# A minibinder against a gammaproteobacterial head completion/stabilization protein

The starting design is a 64-residue minibinder that sits against the C-terminal strand and adjoining helix of its target, a head completion/stabilization protein from Gammaproteobacteria.

Target: MQFVGNKDEEYASVLPKTDIYPELAISEFQRVFHFLSDETEAGILHNATVARVTVNRELMETITPFKTLDALSMERFGETQTGTLLYKQAVFSLAANAIINNQLSMNATKEAADRQEAIQAKADHALVQYRRAIDLLLNGKETYFFAVV

Starting design: DELEKIAEKFREKLYLVRPDDEKFEEIIKEMIEEVKDVDPDATVKIEYKDDNGNPGIRIIVYRN

The two are predicted to dock like this:
Amino acid sequence: MQFVGNKDEEYASVLPKTDIYPELAISEFQRVFHFLSDETEAGILHNATVARVTVNRELMETITPFKTLDALSMERFGETQTGTLLYKQAVFSLAANAIINNQLSMNATKEAADRQEAIQAKADHALVQYRRAIDLLLNGKETYFFAVV
Amino acid sequence: DELEKIAEKFREKLYLVRPDDEKFEEIIKEMIEEVKDVDPDATVKIEYKDDNGNPGIRIIVYRN
Repeated sequence: MQFVGNKDEEYASVLPKTDIYPELAISEFQRVFHFLSDETEAGILHNATVARVTVNRELMETITPFKTLDALSMERFGETQTGTLLYKQAVFSLAANAIINNQLSMNATKEAADRQEAIQAKADHALVQYRRAIDLLLNGKETYFFAVV
Repeated sequence: DELEKIAEKFREKLYLVRPDDEKFEEIIKEMIEEVKDVDPDATVKIEYKDDNGNPGIRIIVYRN
């Protein structure tokens, strides 16, 4: 029985590709969110699976005319790799946000409150990354464009 | 550059609230103050909503 993940272990689990969406390797999650190395393979897999359901439902109406993420990506970005990257960013960032929020709910001391603020910032950043990726997939652009000229 | 760091900071703050949230206008005011602290001659132009009815806010900081 495993209570804490092994931060040196690369997990082999994957969420299989479908006709519409690419394969999601848990090892990629580990590399992107290294600060979550205490999470078990099962914990990451669960949260990524739930996140994928949410992201797929959000994209469903937009992808339907294109039939696949690759076709959507070609139309919006001129290449398939961009859509794959954004999709992985959306699913993994949402999963990371869920994992981090579980950590927040487990703390109750004054020292935990200070650490909770730092952890909340990481949860917020993951949420922002998820929202930006979704904006690009759904609309071809982010909601907030900033430029310094 | 300092202005670009301000822009990224406030982009993240804005993604955490909805555009109709009362905090939205407070965040915009704070951003303008921070921009002016770095470059008092800078101007900030804000354009709301695109023509297609999609949510879209363009914030352009003109340095002097």

The binder's second strand pairs with target Thr143 to Val149 through the backbones of Ile57, Ile59, Val61 and Arg63. Its first helix covers target Tyr144, Phe146 and Val148, and meets the target helix with Glu12, Tyr15 and Leu16. All residues numbered above 64 here are the target's.

Every structure and outcome below comes from computation, not from an assay. Each mutant is made from, and compared with, the best design so far, called the parent.

## The helix face and the paired strand

The first mutant changes alanine 7 to lysine, phenylalanine 10 to valine, arginine 11 to glutamate and leucine 14 to phenylalanine. All four original residues meet target Phe146, Phe10 only faintly, and Leu14 also touches Tyr144. Predicted binding gets worse. The mutant cannot be placed reliably on the target, so no contact singles out a cause.

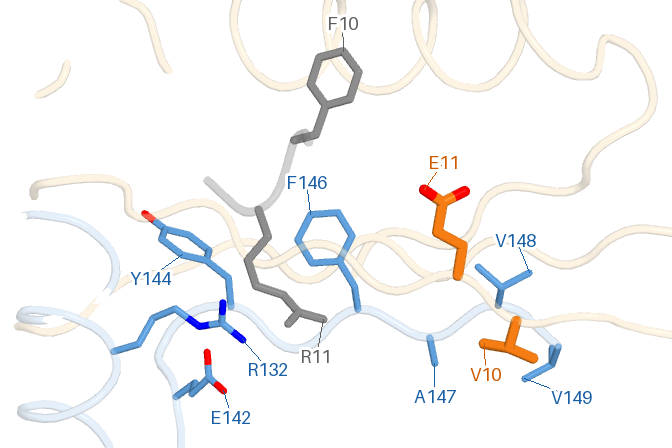
Arginine 11 to glutamate and phenylalanine 10 to valine are overlaid on the parent's pose near target Arg132, Glu142 and Phe146, with old side chains gray, new ones orange and target residues blue. Only one of the repeated predictions is pictured each time, with dashes for its possible hydrogen bonds; the text goes by what most predictions agree on, which may be fewer bonds.

Isoleucine 57 to leucine and isoleucine 59 to valine alter strand residues resting on target Tyr144 and Phe146, respectively. This mutant is predicted to bind more avidly than the parent, and replaces it. The backbone pairing holds and Leu57 now reaches both rings, suggesting a better hydrophobic fit, although either mutation could contribute.

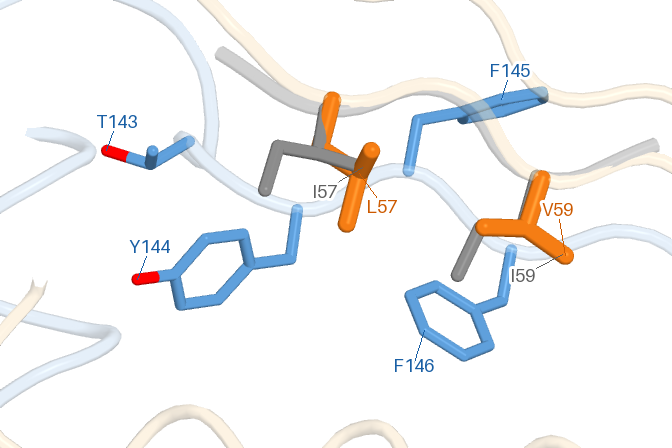
Isoleucine 57 to leucine and isoleucine 59 to valine are shown along target Thr143 to Phe146.

Leucine 57 to phenylalanine, arginine 58 to phenylalanine and valine 61 to leucine replace side chains touching those two rings, Phe145 and Val148, respectively. The swap is expected to leave an about equally good binder, and the parent stays. Phe57 loses Phe146 and the backbone bond to Thr143, while the other two keep their partners. Gains elsewhere, including a backbone bond from binder Pro55 to Lys141, may compensate.

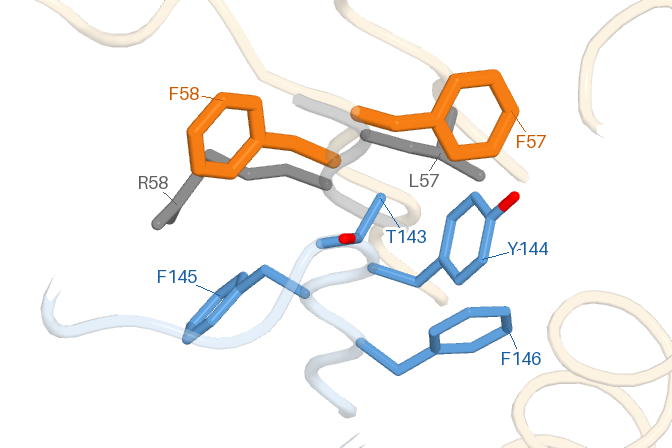
Leucine 57 to phenylalanine and arginine 58 to phenylalanine appear beside target Tyr144, Phe145 and Phe146.

Leucine 57 to tyrosine again alters the contact with Tyr144 and Phe146, while arginine 63 to lysine affects a residue lying against Val148 and Val149. The mutant is modelled as binding more loosely, with no dependable placement. A hydroxyl may be awkward to bury at position 57, but the lysine could also be responsible.

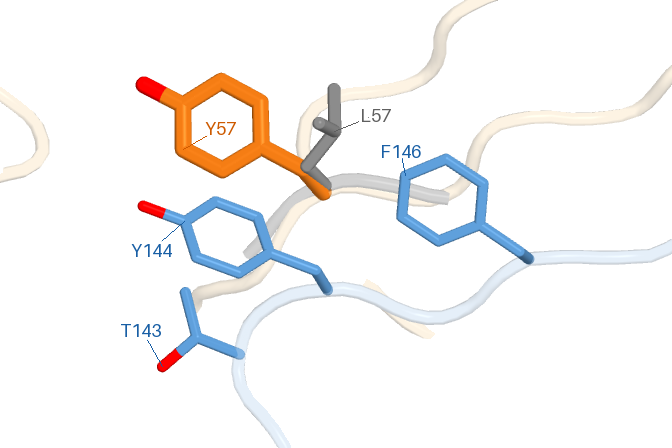
Leucine 57 to tyrosine is shown with target Thr143, Tyr144 and Phe146.

## Between the target's helix and strand

Binder Tyr15 lies among target Val128, Arg131, Arg132 and Tyr144, Arg11 touches Phe146 and forms a salt bridge with Glu142, and Glu4 and Val61 meet Val148. With glutamate 4 to phenylalanine, arginine 11 to leucine, tyrosine 15 to isoleucine and valine 61 to serine, predicted binding strength shrinks sharply. The geometry is uncertain, but isoleucine lacks tyrosine's reach and hydroxyl, and serine offers little hydrophobic surface, either of which may matter.

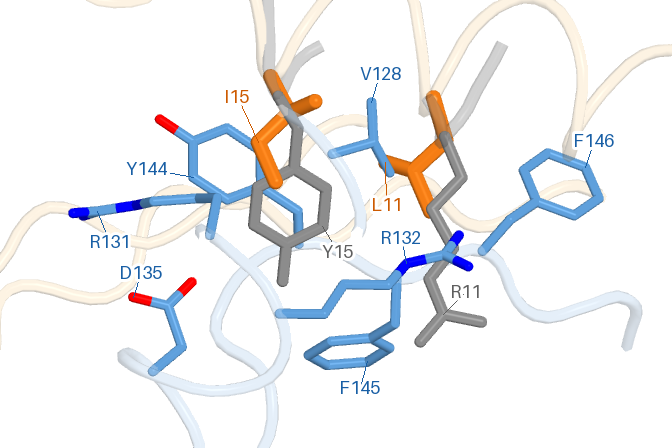
Tyrosine 15 to isoleucine and arginine 11 to leucine appear near target Arg131, Arg132, Tyr144 and Phe146.

Arginine 11 to alanine, leucine 57 to phenylalanine and valine 59 to glutamate all change neighbours of target Phe146. Computed binding gets much worse, and no trustworthy complex emerges. Since Phe57 is tolerated in an earlier mutant, the likelier causes are the truncation of Arg11 and a charge placed against the ring at position 59.

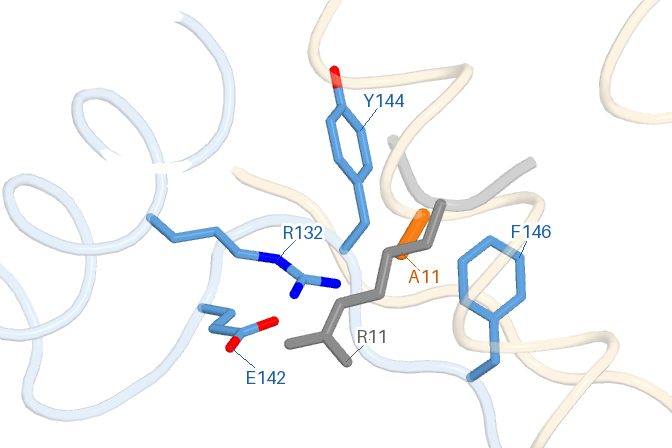
Arginine 11 to alanine is shown with target Arg132, Glu142, Tyr144 and Phe146.

Arginine 11 to lysine and tyrosine 15 to arginine revisit the junction, accompanied by asparagine 52 to lysine, in a loop without lasting target contact, and tyrosine 62 to lysine, beside Val149. This mutant is predicted to bind far less avidly. Its position is unresolved, though repulsion between Arg15 and target Arg131 and Arg132 is plausible.

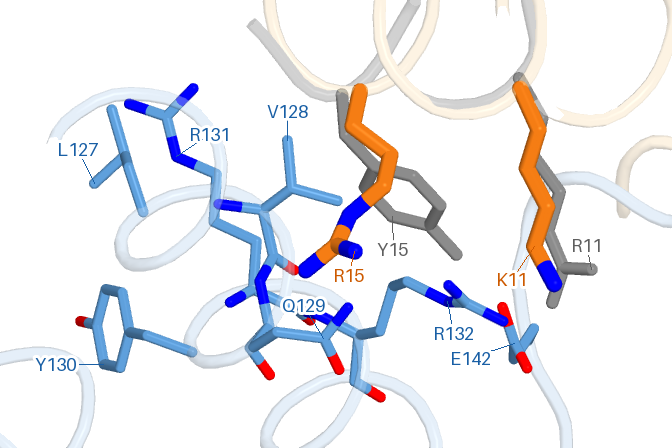
Tyrosine 15 to arginine and arginine 11 to lysine are overlaid on the parent's pose near target Val128, Arg131, Arg132 and Glu142.

## The length of the strand and its flanks

Another mutant combines phenylalanine 10 to tyrosine, valine 44 to isoleucine, glycine 56 to serine and tyrosine 62 to glutamate. Phe10 and Gly56 only graze Phe146 and Thr143, Val44 has no regular target partner, and Tyr62 rests on Val149. The changes are expected to give a much stronger binder, which becomes the parent. Ser56 and Tyr15 now press against Thr143, although binder Glu8 loses its salt bridge to Arg132. Serine may steady the strand better than flexible glycine, but its effect is not isolated.

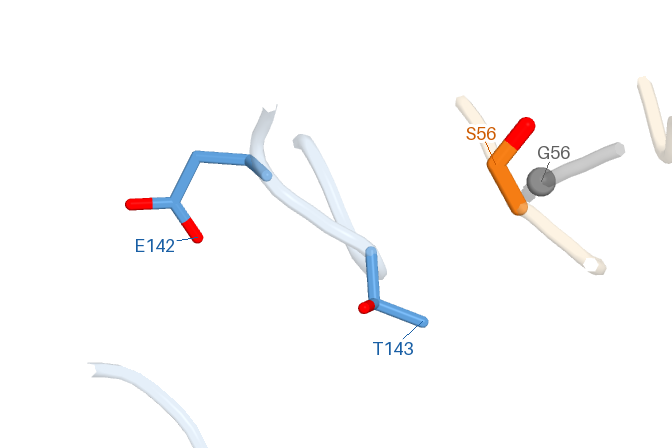
Glycine 56 to serine is shown beside target Glu142 and Thr143.

Glutamate 4 to methionine and leucine 57 to phenylalanine alter contacts with Val148 and the target's rings, while valine 17 to tyrosine enlarges a residue that brushes Arg131 and Tyr144. The mutant is modelled as binding far more loosely. Met4 and Tyr17 retain the old contacts, but Phe57 again misses Phe146, and Tyr15 exchanges its hydrogen bond to Glu142 for one to Asp135. These shifts do not clearly explain so large a loss.

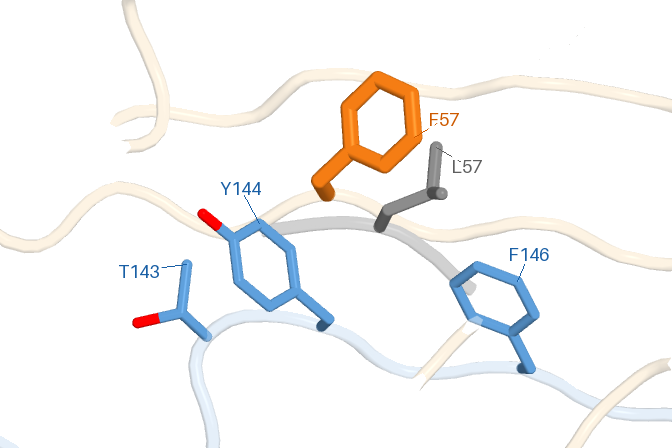
Leucine 57 to phenylalanine appears with target Thr143, Tyr144 and Phe146.

Valine 17 to leucine and leucine 57 to alanine return to those sites, together with glutamate 12 to threonine, where Glu12 hydrogen-bonds to His125 and touches Val128. Predicted binding strength falls steeply. Thr12 loses His125 and scarcely reaches Val128, while Ala57 keeps its backbone pairing but leaves Phe146. Both side chains may simply be too short.

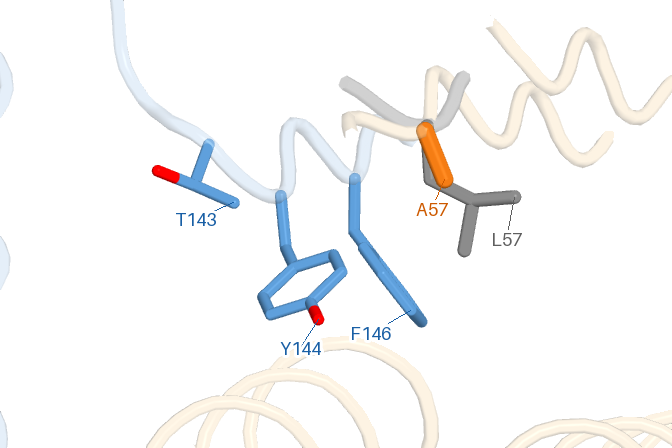
Leucine 57 to alanine is shown against target Thr143, Tyr144 and Phe146.

Glutamate 4 to asparagine and glutamate 62 to aspartate shorten residues touching target Val148 and Val149. Computed binding gets much worse. Both contacts survive and only the one between Ser56 and Thr143 disappears, which explains little. The new residues may be less suited to helix and strand, respectively.

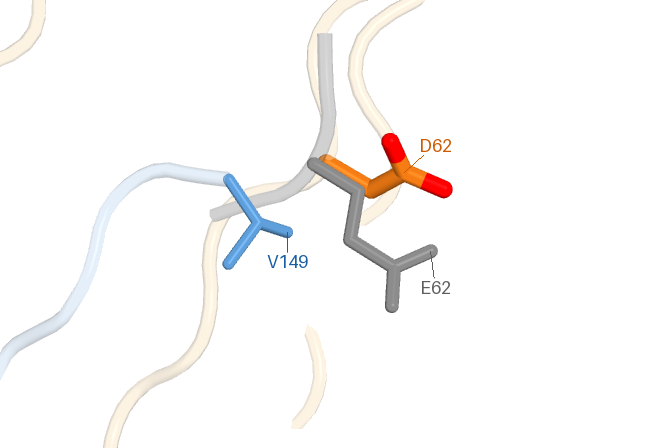
Glutamate 62 to aspartate is shown beside target Val149.

## The target helix and the aromatic patch

Binder Leu16 rests on target Asp124, Leu127 and Val128, Arg58 lies on Phe145, and Glu25 makes no consistent contact. The mutant with leucine 16 to alanine, glutamate 25 to leucine and arginine 58 to lysine is predicted to bind far less avidly. Lys58 keeps Phe145, but Ala16 hardly reaches the helix and Glu12 loses its bond to His125, pointing to poorer coverage of that surface.

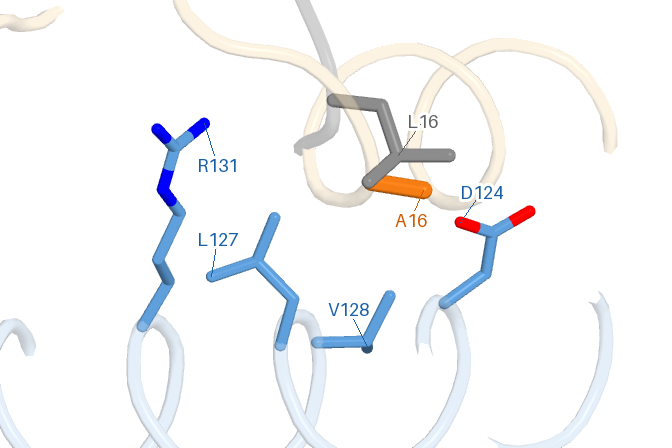
Leucine 16 to alanine faces target Asp124, Leu127, Val128 and Arg131.

Leucine 14 to arginine, aspartate 51 to asparagine and glutamate 62 to arginine affect, in turn, packing against Tyr144 and Phe146, a salt bridge to Lys141 and contact with Val149. The expected result is a much weaker binder. No reliable arrangement is found, but burying a charge at position 14 is a plausible cost.

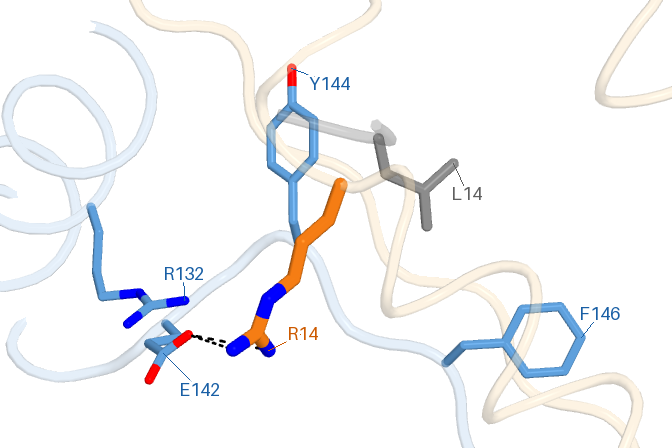
Leucine 14 to arginine appears near target Arg132, Glu142, Tyr144 and Phe146.

Phenylalanine 24 to valine, in the binder's second helix, and arginine 58 to leucine replace residues touching Tyr144 and Phe145, respectively. The mutant is modelled as binding more loosely. Val24 only skims Tyr144, and although Leu58 retains Phe145, binder Ile60 loses it. Thinner packing around these rings may account for the decline.

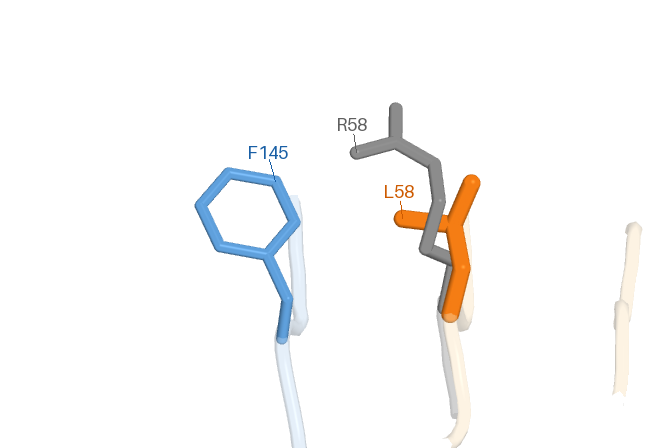
Arginine 58 to leucine is shown with target Phe145.

Leucine 14 to phenylalanine and phenylalanine 24 to alanine both change neighbours of Tyr144, while aspartate 37 to arginine lies outside the interface. Predicted binding strength grows greatly, and this mutant becomes the parent. Phe14 lies against Tyr144 and Phe146, Ala24 leaves the target, and binder Tyr10 and Arg18 settle onto Phe146 and Arg131. Phe14 also occurs in the first, unfavourable mutant, so context seems to matter: Ala24 may make room for the ring, though no mutant tests this separately.

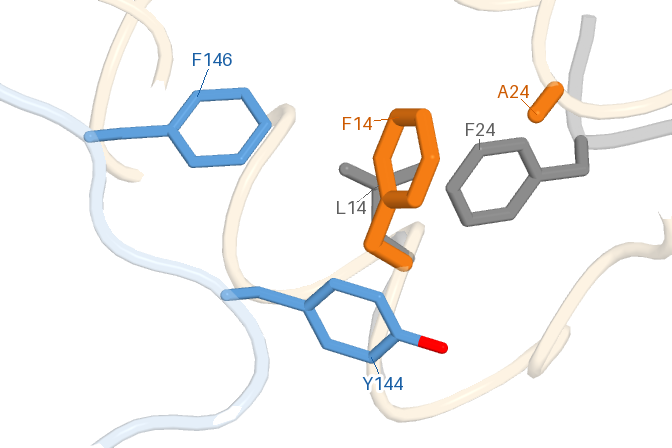
Leucine 14 to phenylalanine and phenylalanine 24 to alanine appear beside target Tyr144 and Phe146.

Leucine 3 to phenylalanine and glutamate 4 to aspartate, both at Val148, come with tyrosine 10 to asparagine, at Phe146, and glutamate 12 to aspartate, at His125 and Val128. Computed binding gets much worse. Asp4 and Asn10 lose touch with the target, and Asp12 trades His125 for a salt bridge with Arg132. The new bridge apparently cannot offset the lost reach.

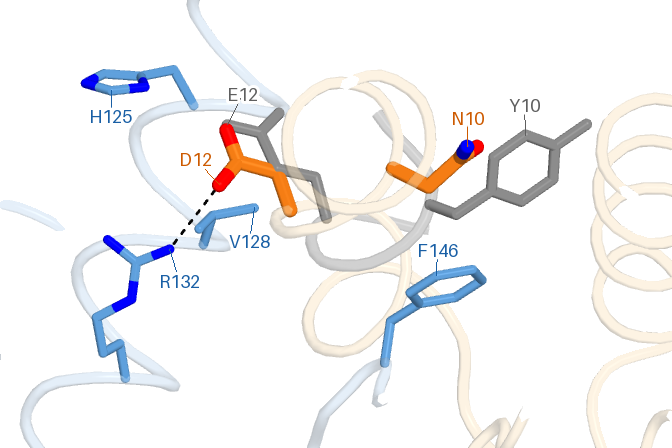
Glutamate 12 to aspartate and tyrosine 10 to asparagine are shown with target His125, Val128, Arg132 and Phe146.

## The interface as a whole

The best design carries Leu57 and Val59 from the first accepted mutant, Tyr10, Ile44, Ser56 and Glu62 from the second, and Phe14, Ala24 and Arg37 from the third. Its interface is confidently modelled, and its predicted binding far exceeds that of the starting design.

Final design: DELEKIAEKYREKFYLVRPDDEKAEEIIKEMIEEVKRVDPDATIKIEYKDDNGNPSLRVIVERN

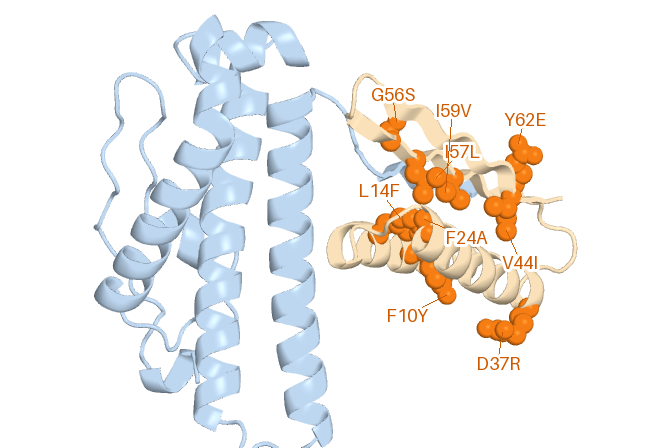
The final complex shows the target in pale blue and the binder in pale orange, with side chains that differ from the start as orange spheres.

The predictions favour a binder that pairs with the target's terminal strand through positions 57, 59, 61 and 63 and surrounds Tyr144 and Phe146 with well-fitted hydrophobic side chains. That means leucine at 57, valine at 59, and aromatic rings at 10 and 14 alongside a small residue at 24. Serine at 56 and glutamate at 62 accompany the best strand. Toward the target helix, the models prefer the long polar side chains of Arg11 and Glu12, the ring and hydroxyl of Tyr15, and the bulk of Leu16.

They disfavour mutants that put a charge at 14, 15 or 59, shorten 12 or 16, cut 57 back to alanine, place a basic residue at 62, or replace Glu4 or Arg11. Because every mutant carries several mutations, each of these preferences remains an inference from combinations.